Nanobody substitutions against glutaconyl-CoA decarboxylase subunit gamma

The target is glutaconyl-CoA decarboxylase subunit gamma from Clostridia: MSVAVNAPMAGKLVSIDVKVGDKVKKNDPLATLEAMKMFIKVFSPADGTVAAISAEADTNVDPTKVIMTLE

The starting nanobody, numbered sequentially along the chain, is: QVQLQESGGGLVQPGGSLRLSCAASGFPFRLYDMSWVRQAPEKGLEWVSTIDPRGDRIYYKDSVKGRFTVSRDNAKNTLYLQMNSLKPEDAAQYYCARVDWFDYTDEIVGIDLRGQGTQVTVSS

Computed backbone of the complex, before any changes:
């Protein structure tokens, strides 16, 4: 079963801090978003393994953008 | 048993140097932004520096730029702060902090975990 990780708000995705194949737990930080003058972490919604990364660093994102999927 | 434990504080003369360490355990240290914050008597908590998970983005409070260097060793789950050219105004309890967000322009952070701190005293 696949779980999507979306951006929590609009901003610039400055880094993706995990790789495909990484095992993660719920609430592990997965990526860093810059909104205005703040850097904030995008946290994992569930335990799983990173199955695919579908966003690129240095791009603008919003809550409709899937950054990666977990399985 | 998520923990942060600071060490390396002490008494130095103005212009002296100290190196602080922070040992992390119980969480995936390599994935977190980490900060140093400090608190002097009768003052609020003050942000000093933040380093991203890979050490690619590093930020300092303006008053410590050029004197302090933050670094991390993810293989050892350890955060460091090299403090050179210490001034009396740097005297404080220094805390290692795991942060959810930070604002380098307004010099504030959102801390979700910090240690007990290590005392830095600067006097002649």
């Amino acid at each position: 079963m696949s779980v999507a990780v979306n951006a929590p708000m609009a901003g610039k995705l400055v880094s993706i801090d995990v790789k495909v194949g990484d095992k993660v737990k719920k609430n592990d930080p997965l990526a860093t978003l810059e909104a205005m003058k703040m850097f904030i972490k995008v946290f994992s919604p569930a335990d799983g393994t990173v199955a695919a990364i579908s966003a690129e660093a240095d791009t603008n994102v919003d809550p409709t953008k899937v950054i990666m999927t977990l399985e | 048993q998520v923990q942060l434990q600071e060490s390396g504080g002490g008494l130095v003369q103005p212009g002296g140097s100290l190196r602080l360490s922070c040992a992390a355990s119980g969480f995936p240290f390599r994935l977190y932004d980490m900060s140093w914050v400090r608190q002097a008597p009768e003052k609020g908590l003050e942000w000093v520096s933040t380093i991203d998970p890979r050490g690619d983005r590093i930020y300092y409070k303006d008053s410590v730029k050029g004197r302090f260097t933050v670094s991390r060793d993810n293989a050892k789950n350890t955060l460091y702060l090299q403090m050179n050219s210490l001034k009396p105004e740097d005297a404080a309890q220094y805390y290692c902090a795991r942060v959810d967000w930070f604002d380098y322009t307004d010099e504030i952070v959102g801390i979700d975990l910090r240690g007990q701190g290590t005392q830095v005293t600067v006097s002649s």

All structures and binding outcomes here are computed predictions, not measurements.

With D33N in CDR1, the binder's predicted affinity falls sharply, and the starting sequence remains the working design. Asp33 forms a salt bridge with target Lys41, and asparagine keeps roughly its shape while removing the charge. The variant cannot be placed reliably on the target, so its contacts are unknown, but losing that charge pair is the likely cause.

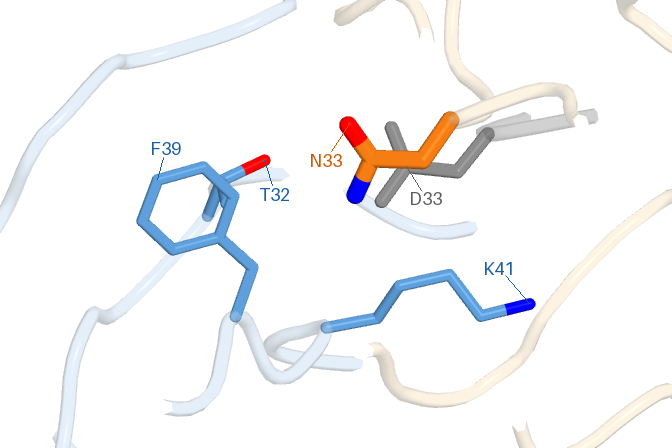
D33N, with the old side chain in gray, the new one in orange, and target Thr32, Phe39 and Lys41 in blue. These views use one predicted model apiece and draw its polar contacts as dashes; the discussion ignores those that don't recur across predictions.

P53N in CDR2 is predicted to be strongly favorable and enters the working design. Pro53 only grazes target Asp17 and Lys41, whereas asparagine, whose amide both donates and accepts, hydrogen bonds to each. Binder Arg30 gains a hydrogen bond to the backbone of target Asp17, and binder Leu31 a backbone hydrogen bond to target Lys41. In CDR3, Tyr104 now meets target Glu34, while Phe102 loses its packing against target Phe39. The benefit may come from both the amide and the release of proline's backbone constraint.

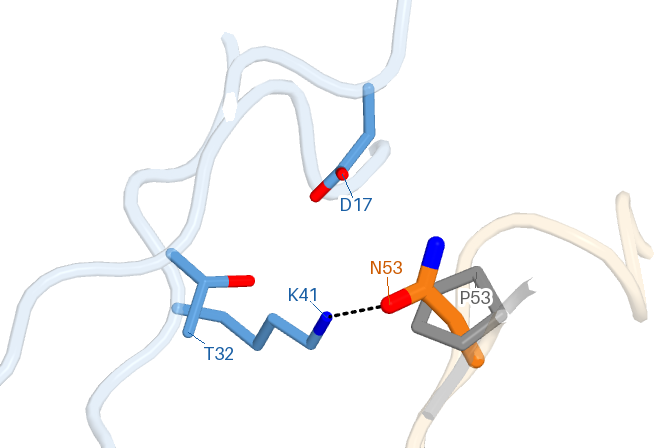
P53N beside target Asp17, Thr32 and Lys41.

The L31T design is expected to bind far more weakly than the working design. Leu31 in CDR1 rests against target Asp17, Val18 and Pro29, a largely nonpolar contact that suits leucine. The threonine variant yields no dependable model of the complex; plausibly its shorter, more polar side chain cannot cover this patch.

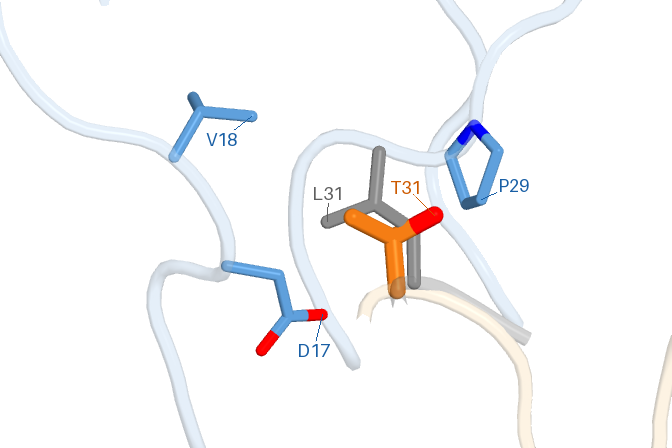
L31T with target Asp17, Val18 and Pro29.

As for D33S, the binder ends up with weaker predicted binding. Asp33 lies along target Lys41 and pairs with its charge, but serine hardly reaches it. Binder Leu31 also loses its backbone hydrogen bond to that lysine. A new hydrogen bond from binder Arg54 to the backbone of target Ile16 apparently does not compensate.

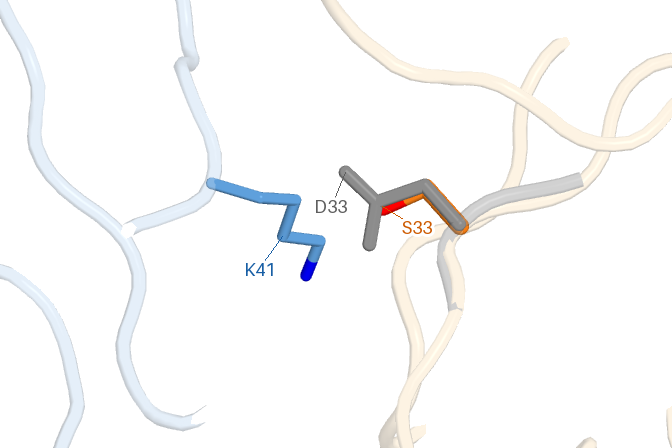
D33S next to target Lys41.

Modelled binding by the D33T variant trails that of the working design. Threonine makes only marginal contact with target Lys41, and binder Arg30 loses its hydrogen bond to the backbone of target Asp17. Asparagine, serine and threonine are all polar but neutral, which suggests that the negative charge is what matters at binder position 33.

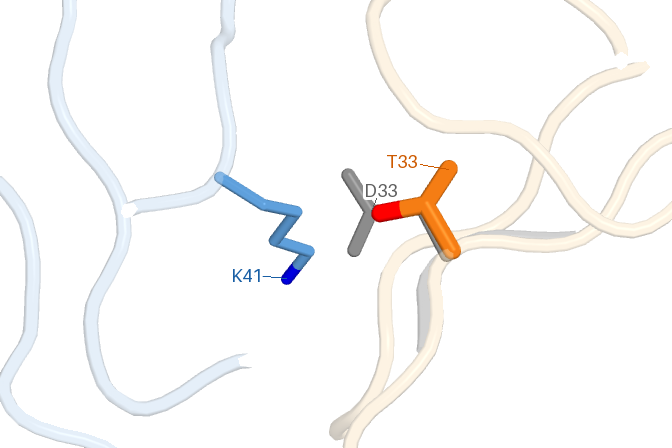
D33T next to target Lys41.

For the L31R variant, computed affinity falls relative to the working design. Arginine retains leucine's contacts with target Val18 and Pro29 and the backbone hydrogen bond to target Lys41, and adds salt bridges to target Asp22 and Asp28. However, it no longer lies against target Asp17, and binder Arg30 loses its hydrogen bond there. Surface salt bridges may repay too little for giving up leucine's fit.

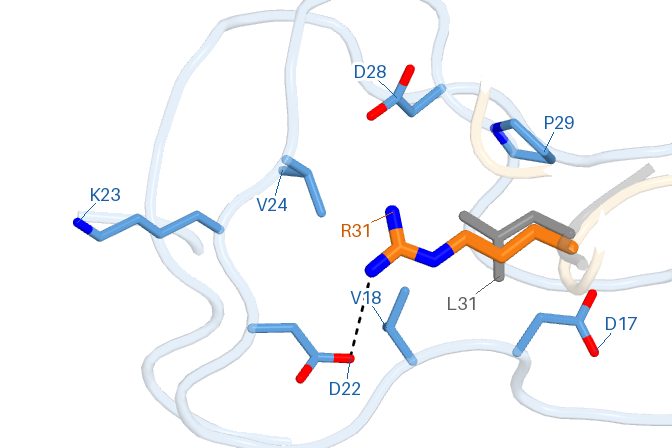
L31R among target residues including Asp17, Val18, Asp22, Asp28 and Pro29.

R57K modifies the binder in CDR2, and its predicted affinity drops. Both arginine and lysine lean on target Phe39 and both are positive, so the contacts do not explain the difference. The flat guanidinium group may simply suit an aromatic neighbor better.

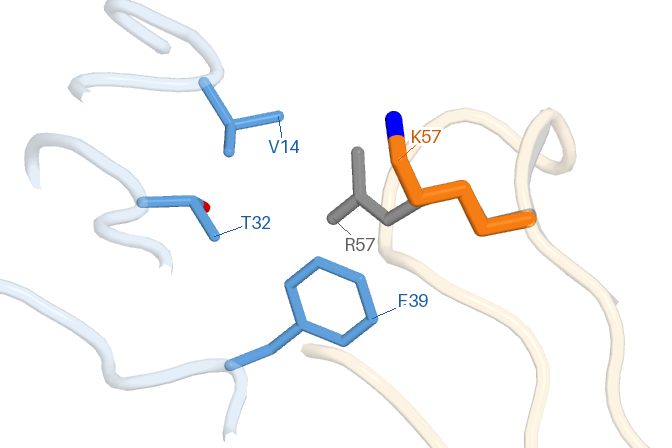
R57K with target Val14, Thr32 and Phe39.

D100L in CDR3 is favorable for predicted binding and is carried forward alongside P53N. Asp100 contacts target Phe43 and makes a main-chain hydrogen bond with the backbone of target Lys41; leucine keeps only the Phe43 contact. Also lost are the hydrogen bonds from binder Leu31 to target Lys41 and from binder Asn53 to target Asp17, and the packing of binder Trp101 against target Ile40. Improvement despite these losses suggests that a hydrocarbon suits the phenyl ring better than a carboxylate, which is costly to shield from water.

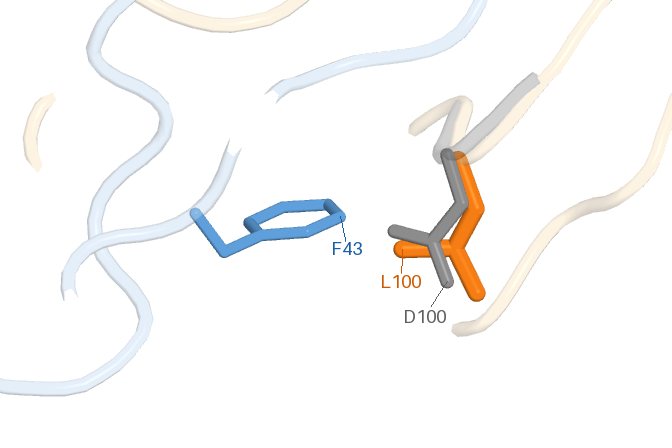
D100L beside target Phe43.

The Y32I design is predicted to bind much more weakly than the working design. Tyrosine and isoleucine at this CDR1 position both sit against target Pro29, and binder Asn53 even regains its hydrogen bond to target Asp17. The contacts leave the loss unexplained, though proline often stacks well on an aromatic face, which isoleucine lacks.

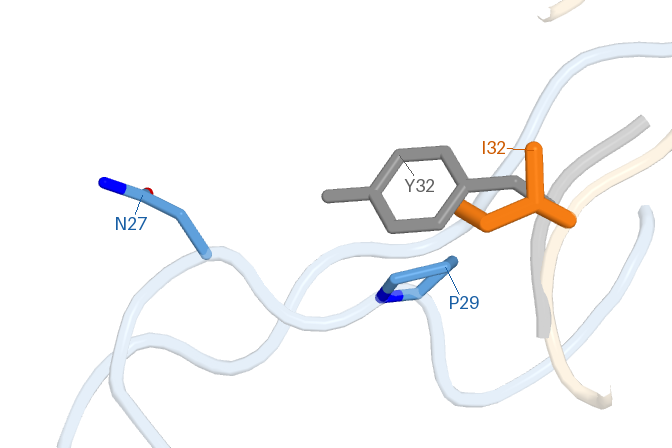
Y32I with target Asn27 and Pro29.

As for Y104W, the binder is expected to bind less well. Tyr104 in CDR3 nestles among target Glu34, Lys37, Met38 and Phe39, hydrogen bonding to Glu34 and, backbone to backbone, to Lys37. Tryptophan touches the same residues but makes neither bond, although the bond from binder Asn53 to target Asp17 returns. The larger ring probably cannot reproduce tyrosine's hydrogen-bonding geometry.

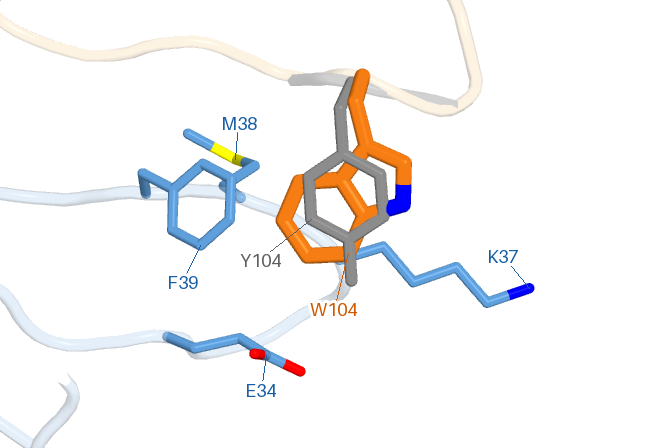
Y104W among target Glu34, Lys37, Met38 and Phe39.

Predicted binding by the N53F variant lags far behind that of the working design. Phenylalanine trades asparagine's hydrogen bond to target Lys41 for contact with target Asp17, while binder Leu31 recovers its backbone bond to that lysine. A bulky nonpolar ring seems poorly matched to these charged neighbors.

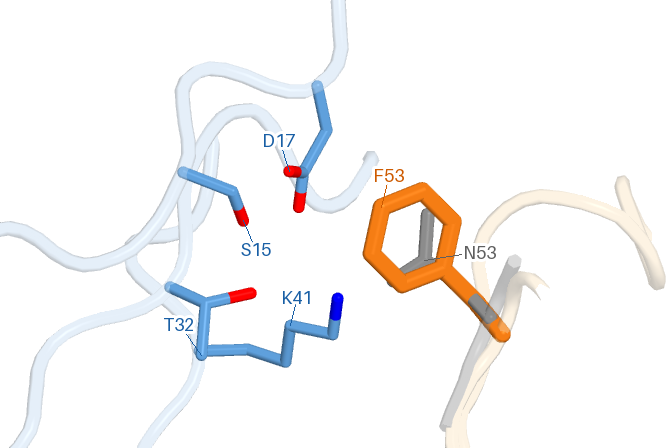
N53F with target Ser15, Asp17, Thr32 and Lys41.

For the N53R variant, computed affinity falls steeply. No trustworthy arrangement of the complex emerges, so what replaces the hydrogen bond from binder Asn53 to target Lys41 is unknown. Arginine could in principle pair with target Asp17, but it may be too long for the space and repelled by the lysine.

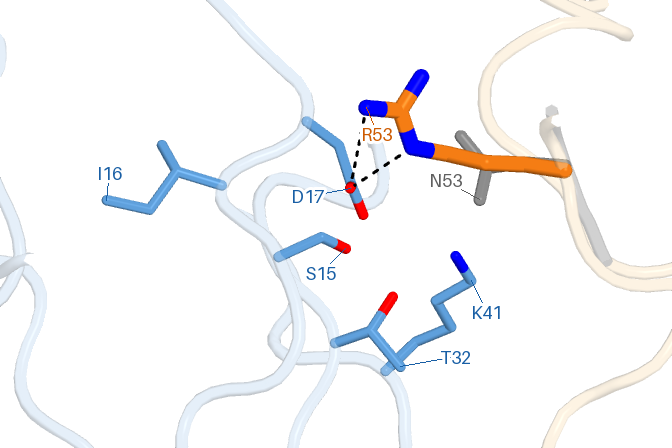
N53R with target Ser15, Ile16, Asp17, Thr32 and Lys41.

When the binder is modified by N53H, its predicted affinity drops a long way. Yet histidine keeps the hydrogen bond to target Lys41, adds a hydrogen bond and packing with target Asp17, and comes with a restored backbone bond from binder Leu31 to the lysine. These contacts do not account for the result. Accommodating a ring here may carry a cost that hydrogen bonds cannot repay.

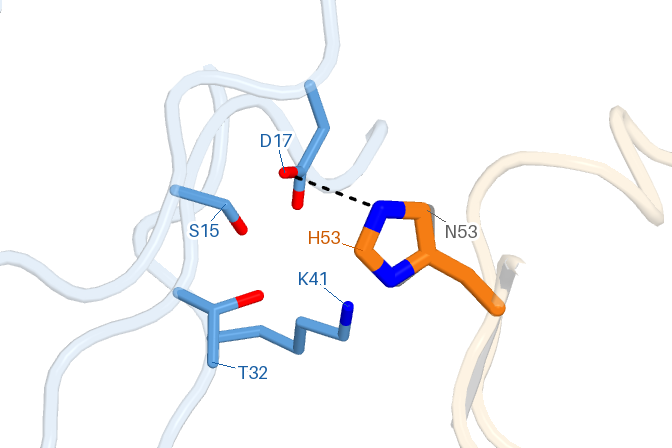
N53H with target Ser15, Asp17, Thr32 and Lys41.

Y104A is unfavorable for modelled binding. Alanine gives up tyrosine's hydrogen bonds and broad packing, leaving only glancing contact with target Lys37 and Phe39, and binder Tyr59 also comes away from that phenylalanine. Together with the tryptophan result, this suggests that the site favors tyrosine's particular combination of ring size and hydroxyl group.

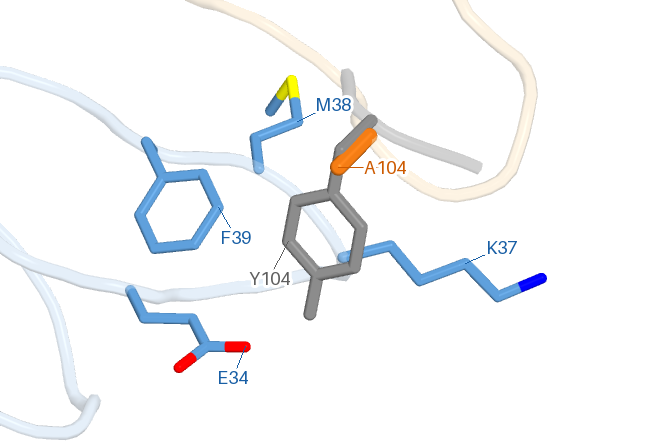
Y104A among target Glu34, Lys37, Met38 and Phe39.

L31R is evaluated again, now with Leu100 in the binder, and this design is predicted to bind far more weakly than the working design. Arginine again keeps contact with target Val18 and Pro29, leaves target Asp17, and forms salt bridges with target Asp22 and Asp28. Its backbone bonds to target Lys41, and binder Asn53 bonds to target Asp17. The added polar contacts make the size of the loss hard to explain, but both backgrounds favor leucine.

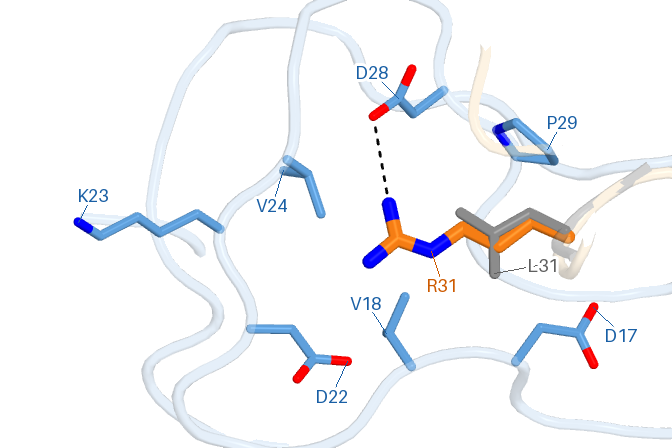
L31R near target residues including Asp17, Val18, Asp22, Asp28 and Pro29.

As for N53K, the binder ends up with much poorer predicted binding. The substitution removes the amide that hydrogen bonds to target Lys41, and the resulting complex is too uncertain to read contacts from. As with arginine, a long positive side chain is probably unwelcome beside the target's lysine.

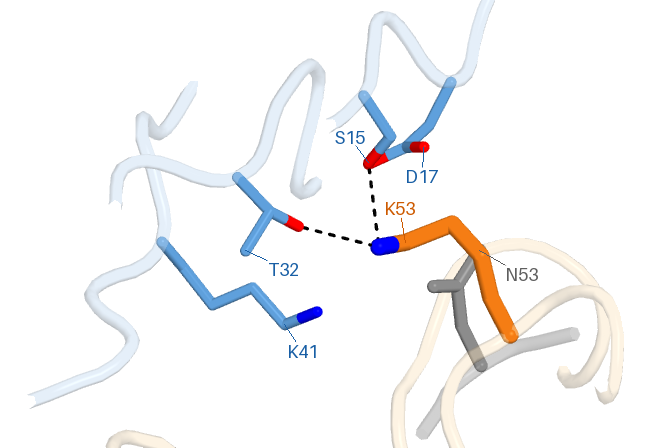
N53K with target Ser15, Asp17, Thr32 and Lys41.

Computed binding by the Y32W variant surpasses that of the working design, and the substitution is kept. Tryptophan preserves tyrosine's contact with target Pro29 and extends to target Phe43, the ring that binder Leu100 was modelled against. A broader aromatic surface spanning these nonpolar residues is a reasonable explanation, and fits the poor showing of isoleucine.

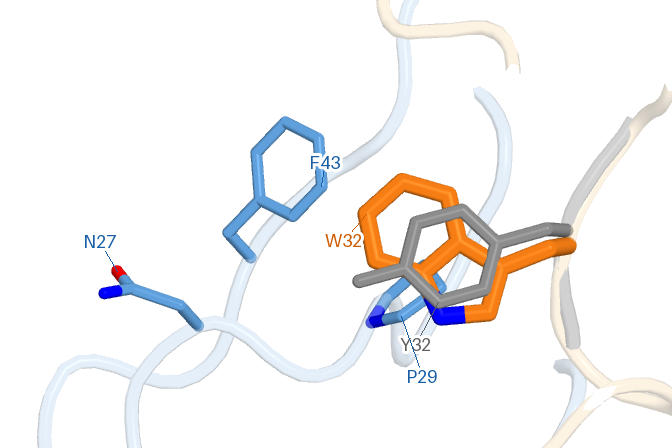
Y32W with target Asn27, Pro29 and Phe43.

For the N53M variant, predicted affinity declines relative to the working design. With Trp32 present, binder Asn53 only brushes target Asp17 and Lys41. Methionine settles against that aspartate, and binder Trp101 regains contact with target Ile40. Since asparagine is preferred even without its hydrogen bonds, its compact polar character or its backbone preferences may matter as much as direct bonding.

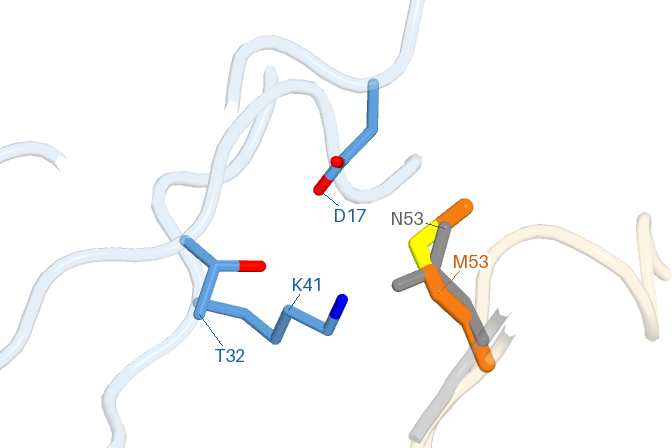
N53M with target Asp17, Thr32 and Lys41.

The best design in the series is P53N+D100L+Y32W, with a confidently modelled interface and far stronger predicted binding than the start: QVQLQESGGGLVQPGGSLRLSCAASGFPFRLWDMSWVRQAPEKGLEWVSTIDNRGDRIYYKDSVKGRFTVSRDNAKNTLYLQMNSLKPEDAAQYYCARVLWFDYTDEIVGIDLRGQGTQVTVSS

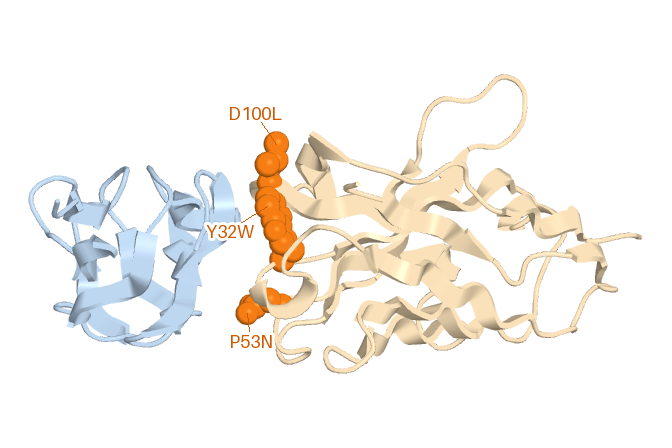
The whole final complex, with the target in pale blue, the binder in pale orange and the P53N+D100L+Y32W side chains as orange spheres.

The predictions favor a binder that covers the target's nonpolar patches while pairing with selected charges. In CDR1, that means leucine at 31 against target Val18 and Pro29, a large aromatic at 32 spanning target Pro29 and Phe43, and aspartate at 33 to pair with target Lys41. Binder Pro28 meets target Asp28, and binder Arg30 engages target Asp22 and the Asp17 backbone, although neither position is varied.

In CDR2, the preference is for compact, neutral asparagine at 53 and for arginine over lysine at 57, which joins binder Tyr59 against target Phe39. In CDR3, leucine is favored over aspartate at 100, and tyrosine at 104 supplies both packing and hydrogen bonds around target Glu34 and Lys37. The unvaried binder residues nearby complete the interface: Trp101 and Asp103 contact target Met38, Phe102 pairs its backbone with that of target Phe39, and Thr105 touches target Lys37.

The predictions disfavor neutral polar replacements at binder position 33, threonine or arginine at 31, isoleucine at 32, proline or bulky or positive side chains at 53, and tryptophan or alanine at 104. Extra salt bridges and hydrogen bonds are a poor guide on their own, since several designs gain them and are still expected to bind more weakly.